Engineer: The target is large ribosomal subunit protein uL24 from the Parcubacteria group, possibly a single domain of it.

Target sequence: MKLKKGDKVLVIAGKERGQSANIVRVIGKKNMVVLDGLNLVKRHRRAGQPGKGQIIDKPMPIHASNVMIVDPKDGKRTRVTIKRGRDGARERTTVNSGQVLK

Starting nanobody binder: QVQLVESGGGLVQAGGSLRLSCAASGYTDSLVAAGWFRQAPGKEREGVAAMDLLLGSTLYADSVKGRFTISRDKGKNTVYLQMDSLKPEDTATYYCAAGSAFSKFERFSQWGQGTQVTVSS

The two are predicted to dock like this:
Amino acid sequence: MKLKKGDKVLVIAGKERGQSANIVRVIGKKNMVVLDGLNLVKRHRRAGQPGKGQIIDKPMPIHASNVMIVDPKDGKRTRVTIKRGRDGARERTTVNSGQVLK
Amino acid sequence: QVQLVESGGGLVQAGGSLRLSCAASGYTDSLVAAGWFRQAPGKEREGVAAMDLLLGSTLYADSVKGRFTISRDKGKNTVYLQMDSLKPEDTATYYCAAGSAFSKFERFSQWGQGTQVTVSS
Repeated sequence: MKLKKGDKVLVIAGKERGQSANIVRVIGKKNMVVLDGLNLVKRHRRAGQPGKGQIIDKPMPIHASNVMIVDPKDGKRTRVTIKRGRDGARERTTVNSGQVLK
Repeated sequence: QVQLVESGGGLVQAGGSLRLSCAASGYTDSLVAAGWFRQAPGKEREGVAAMDLLLGSTLYADSVKGRFTISRDKGKNTVYLQMDSLKPEDTATYYCAAGSAFSKFERFSQWGQGTQVTVSS
């Protein structure tokens, strides 16, 4: 999976289409990501006292095919390719602007 | 923690203009959205303008379209609201807001203290 925690992405498909967020977790085995603040579901959270539970929003995984990285250089959605850097190491590079992603 | 500090509010005649500024400090790397909200006495807070800090796209409340413009400087730590053709009904406390996702006027989690805008007839 070319996506990493901390990548800034645009949702390109599904109910969250058109919205942007940070990736907070990657589930590479299932090709899924969790986005900060998007794809929320209500979850009952047990409080320390009986009867004092809370309803909280929990971000649930979304398939990686539903997001694209936003190129930090030009602010446009982009694909990512792997290229060799100056030291021969593989680097994630945006296709349109050639920006290296860490 | 992110701190947001608004400035530029004041008293202005109807038809006039004001420019609000919102300076962000602290850990801003996770911010994806910025916006302006307002609240008049006795009313609920409402969204005015919002910006996707990644894509640069903007969203406006219908009541301010064509009159208000959200923008930012290249450093991304300051967001502006240019308010033109002001009306008495624009009188409110204006709040800067920021969040880690851009989704209309939702998901804003960081808030400034507010700056008063008063538009006299």

Analyst: Every structure and binding outcome here is a computational prediction rather than a measurement.

Engineer: Binder Arg107 hydrogen bonds to the backbone of target Gly37 and rests against Gly37 and Leu40. Is the predicted effect of arginine 107 to histidine on affinity positive, negative, or null?

Analyst: Negative, so the starting design remains the reference. No reliable binding pose emerges. Histidine is probably too short to replace arginine's hydrogen bond.

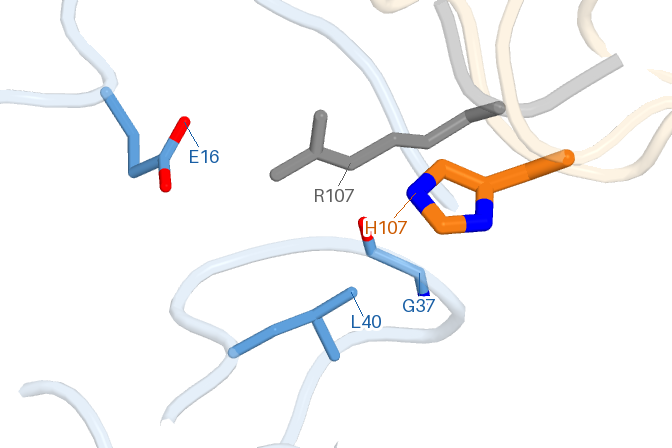
Arginine 107 to histidine, with the old side chain gray, the new one orange, and target Glu16, Gly37 and Leu40 blue. These views use one predicted model apiece and draw its polar contacts as dashes; the text goes by what most predictions agree on, which may be fewer bonds.

Engineer: Binder Val32 sits against target Ser20 and Ala21. True or false: with valine 32 to tryptophan, predicted binding falls short of the reference.

Analyst: True, by a wide margin. The candidate cannot be placed with confidence, perhaps because the large ring overfills valine's space.

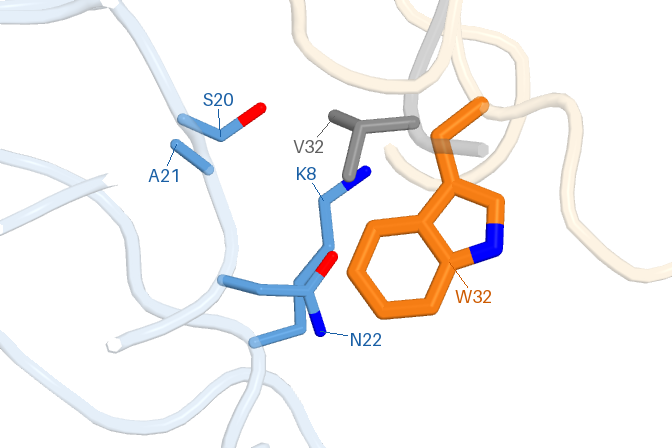
Valine 32 to tryptophan, with target Lys8, Ser20, Ala21 and Asn22.

Engineer: Binder Ser30 makes a backbone hydrogen bond to target Asn22. Where does serine 30 to alanine land relative to the reference?

Analyst: Below it in predicted binding, with an uncertain pose. Alanine keeps the same backbone, so that contact doesn't explain the loss.

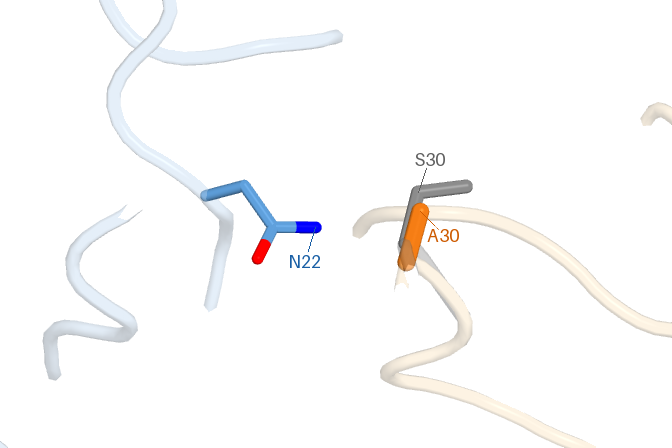
Serine 30 to alanine, with target Asn22.

Engineer: Binder Phe102, in CDR3, hydrogen bonds backbone to backbone with target Ser20. How does phenylalanine 102 to isoleucine look for binding?

Analyst: Very poor; modelled binding deteriorates sharply, with no dependable pose. The aromatic ring may help hold the loop in shape.

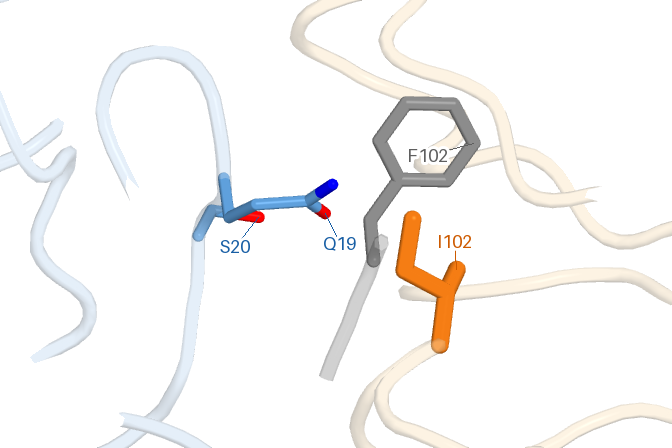
Phenylalanine 102 to isoleucine, with target Gln19 and Ser20.

Engineer: At that same contact with target Ser20, does phenylalanine 102 to leucine improve on the reference?

Analyst: No, predicted binding declines steeply, and the pose is again unresolved. Hydrophobicity alone seems insufficient here.

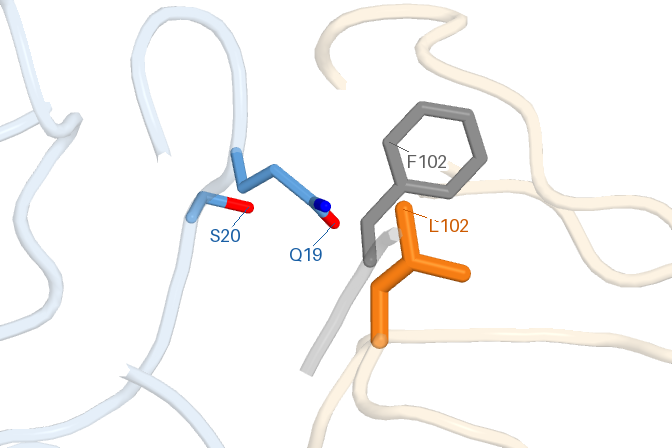
Phenylalanine 102 to leucine, with target Gln19 and Ser20.

Engineer: Binder Ala101 nestles against target Ala21 and Leu38. Is the expected effect of alanine 101 to glutamine positive, negative, or null?

Analyst: Strongly negative, with no convincing complex. A space that suits a methyl group probably cannot take glutamine.

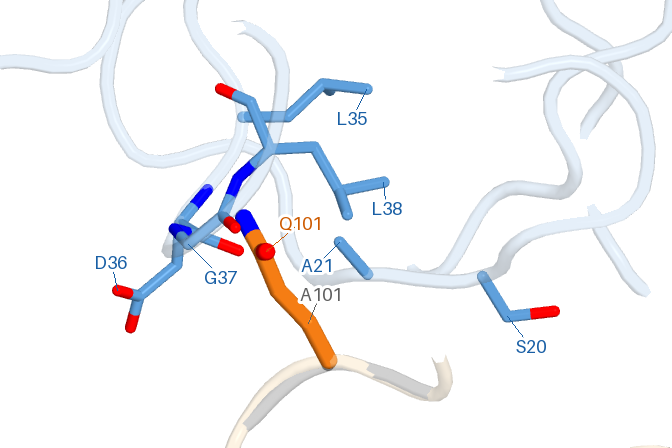
Alanine 101 to glutamine, laid onto the earlier design's pose, with target Ala21, Asp36 and Leu38.

Engineer: Binder Ser100 touches and hydrogen bonds to target Asp36. True or false: serine 100 to glycine weakens binding.

Analyst: False; it is predicted to bind about as well, and the reference stays. Gly100 bonds backbone to backbone with target Asn22, and binder Val32 gains contact with target Lys8 and Asn22. These gains may offset the lost Asp36 bond, the lost bond from binder Ser30 to target Asn22, and binder Leu55 leaving target Leu10.

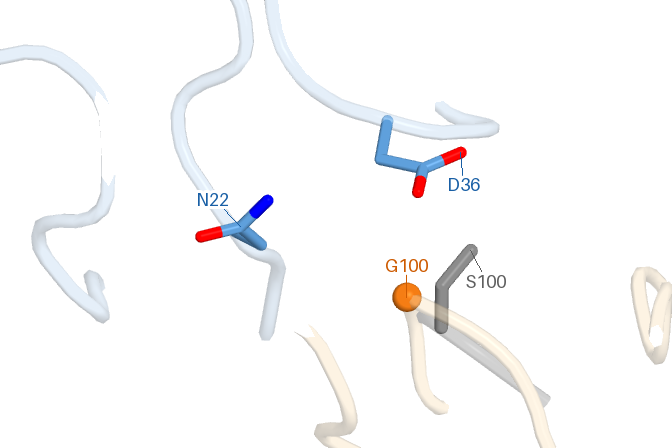
Serine 100 to glycine, with target Asn22 and Asp36.

Engineer: Binder Leu55, in CDR2, lies against target Leu10 and Val70. Where does leucine 55 to valine land?

Analyst: Far above the reference in predicted binding, so it becomes the new reference. Val55 keeps only target Val70, while binder Leu54 gains contact with target Ser20. The shorter hydrophobic side chain may let the loop settle closer to the target's strands.

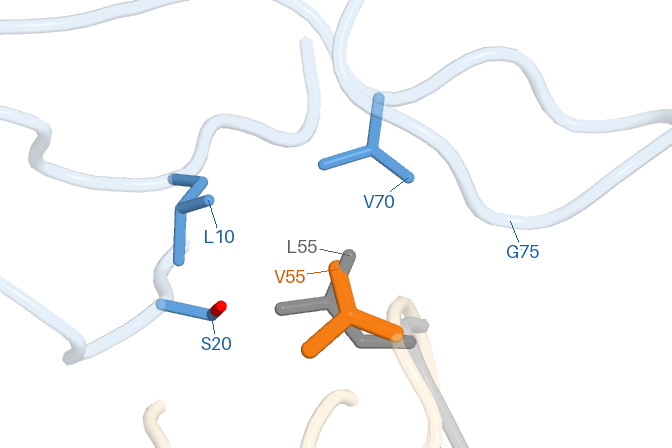
Leucine 55 to valine, with target Leu10, Ser20 and Val70.

Engineer: Binder Leu54 now touches target Lys8, Ser20 and Val70. How does leucine 54 to proline look?

Analyst: Very poor; computed binding falls heavily, and no clear pose remains. Proline likely sacrifices that packing and may distort the loop.

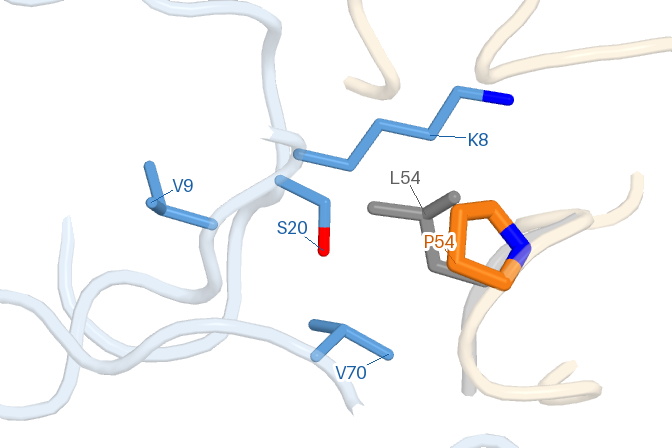
Leucine 54 to proline, with target Lys8, Ser20 and Val70.

Engineer: Starting from those same contacts, does leucine 54 to alanine improve binding?

Analyst: No, it is predicted to be much weaker, with no trustworthy pose. Alanine lacks proline's backbone constraint, so losing leucine's hydrophobic bulk is the likely common cause.

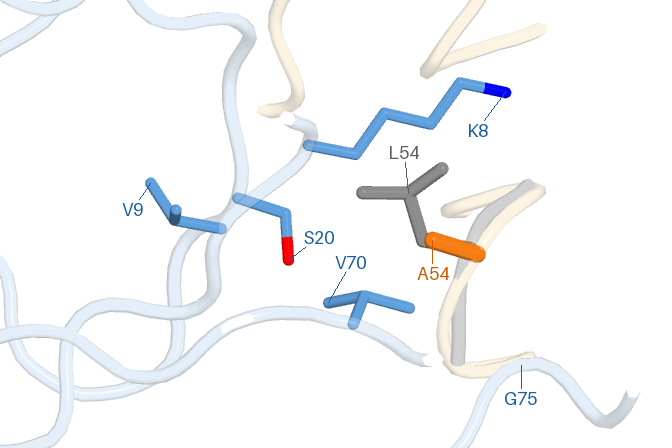
Leucine 54 to alanine, with target Lys8, Ser20 and Val70.

Engineer: Binder Leu31, in CDR1, only grazes target Lys8. Is the predicted effect of leucine 31 to arginine positive, negative, or null?

Analyst: Essentially null, so leucine stays. Arginine also just brushes Lys8, and its flexible chain may carry the charge into solvent.

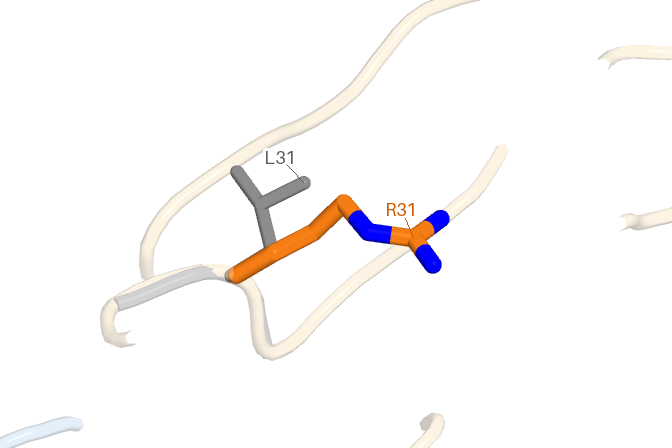
Leucine 31 to arginine, with no target residue near enough to draw.

Engineer: In this reference, binder Ala101 rests on target Ala21. True or false: alanine 101 to lysine makes it bind less well.

Analyst: True, far less well in the prediction, which finds no firm placement. As with glutamine, a long side chain seems to lack room.

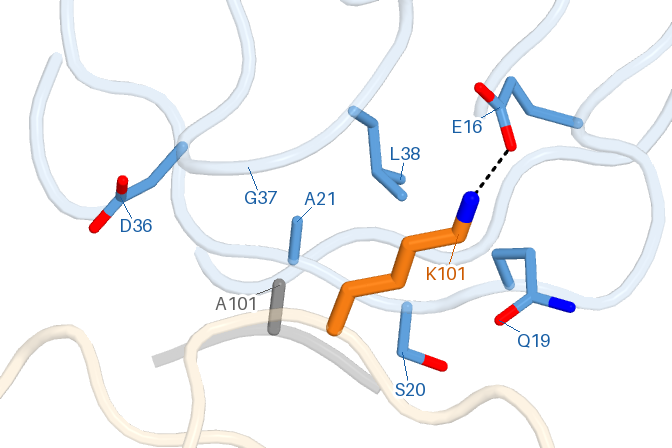
Alanine 101 to lysine, with target Ala21, Asp36 and Leu38.

Engineer: Binder Ser103, in CDR3, hydrogen bonds to target Gln19. Where does serine 103 to arginine land?

Analyst: Above the reference in predicted binding, so it is carried forward alongside Val55. Arg103 forms a salt bridge with target Glu16 and lies against Glu16, Gln19 and Leu38. Its reach and positive charge probably outweigh serine's lost hydrogen bond.

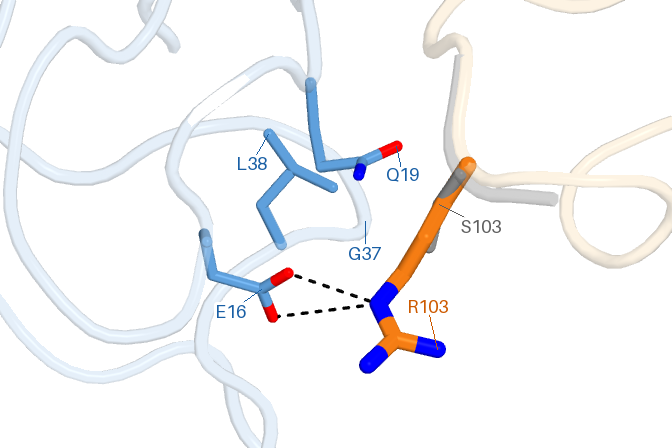
Serine 103 to arginine, with target Glu16, Gln19 and Leu38.

Engineer: With binder Arg103 making that salt bridge and packing, how does arginine 103 to proline look?

Analyst: Very poor; expected binding drops sharply, and the pose is uncertain. Proline cannot pair with target Glu16 and may bend the backbone beside binder Phe102.

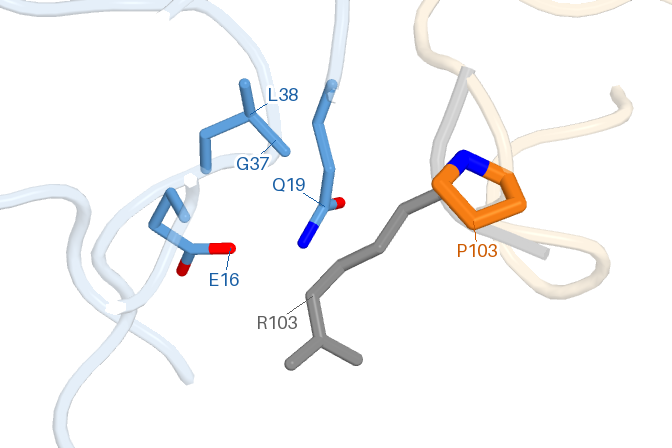
Arginine 103 to proline, with target Glu16, Gln19 and Leu38.

Engineer: Binder Val55 contacts target Val70. Does valine 55 to histidine improve on the reference?

Analyst: No, predicted binding declines greatly. His55 touches target Leu10 instead of Val70. This patch appears to prefer compact valine to either longer leucine or a polar ring.

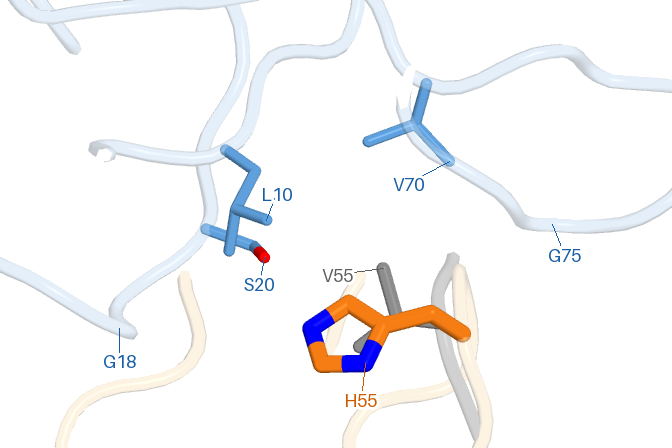
Valine 55 to histidine, with target Leu10 and Val70.

Engineer: Binder Leu31 still only skims target Lys8. Is the computed effect of leucine 31 to isoleucine positive, negative, or null?

Analyst: About null, and the reference is unchanged. Isoleucine keeps the same faint contact, plausibly because its size and chemistry are so similar.

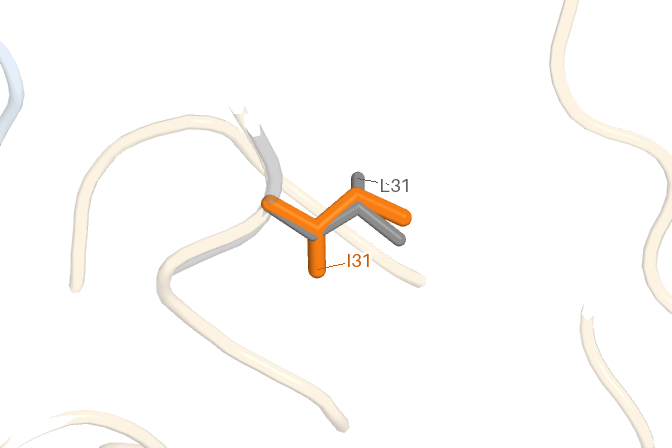
Leucine 31 to isoleucine, with no target residue near enough to draw.

Engineer: Binder Phe102 retains its backbone bond with target Ser20. True or false: phenylalanine 102 to aspartate weakens binding.

Analyst: True; modelled binding is far weaker, without a credible pose. The backbone contact doesn't explain why isoleucine, leucine and aspartate all lose so much, but a loop-shaping role for the ring would fit.

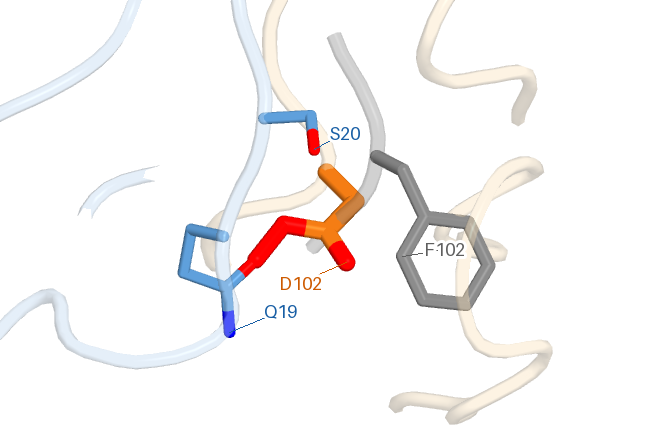
Phenylalanine 102 to aspartate, with target Gln19 and Ser20.

Engineer: Back at the binder's glancing contact with target Lys8, where does leucine 31 to aspartate land?

Analyst: Far below the reference in the prediction, with no settled pose despite the nearby opposite charge. A short, charged side chain may disturb CDR1 itself.

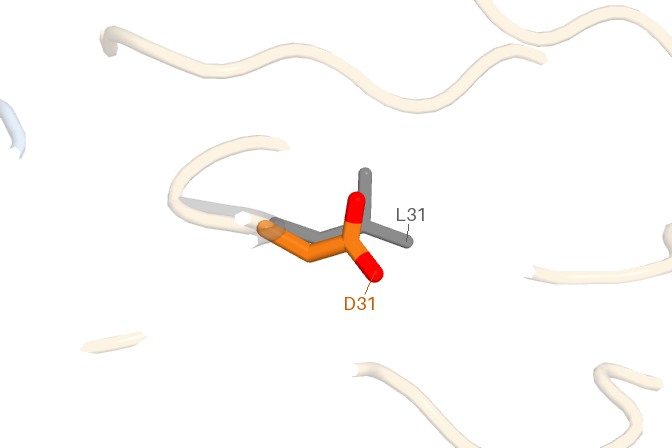
Leucine 31 to aspartate, with no target residue near enough to draw.

Engineer: From that same light contact, how does leucine 31 to tyrosine look?

Analyst: Very poor; predicted binding deteriorates markedly. Tyr31 only brushes target Lys8 and Asn22. Binder Ala101 gains contact with target Leu38, while binder Val32 loses target Ser20. The ring may displace CDR1, though these small shifts hardly explain so large a loss.

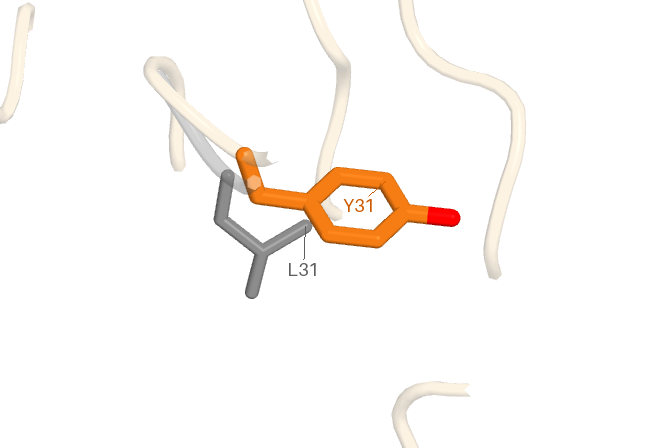
Leucine 31 to tyrosine, with no target residue near enough to draw.

Engineer: Which candidate is best overall?

Analyst: The one combining leucine 55 to valine with serine 103 to arginine. It is predicted to bind far better than the starting design, with moderate confidence in its interface.

Final sequence: QVQLVESGGGLVQAGGSLRLSCAASGYTDSLVAAGWFRQAPGKEREGVAAMDLLVGSTLYADSVKGRFTISRDKGKNTVYLQMDSLKPEDTATYYCAAGSAFRKFERFSQWGQGTQVTVSS

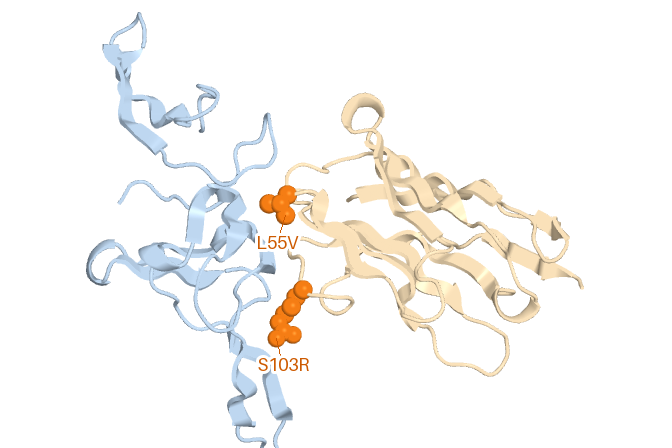
The final complex, with the target pale blue, the binder pale orange, and the substituted Val55 and Arg103 side chains as orange spheres.

Engineer: What does this target want from a binder?

Analyst: The predictions favor a close fit along the target strand running through Ser20, Ala21 and Asn22. In the binder's CDR3, Ser100 and Phe102 pair with that strand's backbone, with small Ala101 between them. Phenylalanine beats every replacement tried at 102, while glycine is tolerated at 100 in the starting design. Long arginines suit the neighboring target loops: binder Arg103 reaches target Glu16, and binder Arg107 reaches the backbone of target Gly37.

In CDR2, they favor leucine at 54 and compact valine at 55, both against target Val70. In CDR1, they favor keeping Ser30 and Val32. Binder Asp29 and Asp52 hydrogen bond to target Lys8 and Ser20 respectively, but no substitution tests them.

The predictions disfavor bulky replacements at binder positions 32 and 101, alanine at 30 or 54, histidine at 55 or 107, and proline at 54 or 103. Even peripheral position 31 has limits: leucine, isoleucine and arginine are accepted, but aspartate and tyrosine are predicted to weaken binding greatly.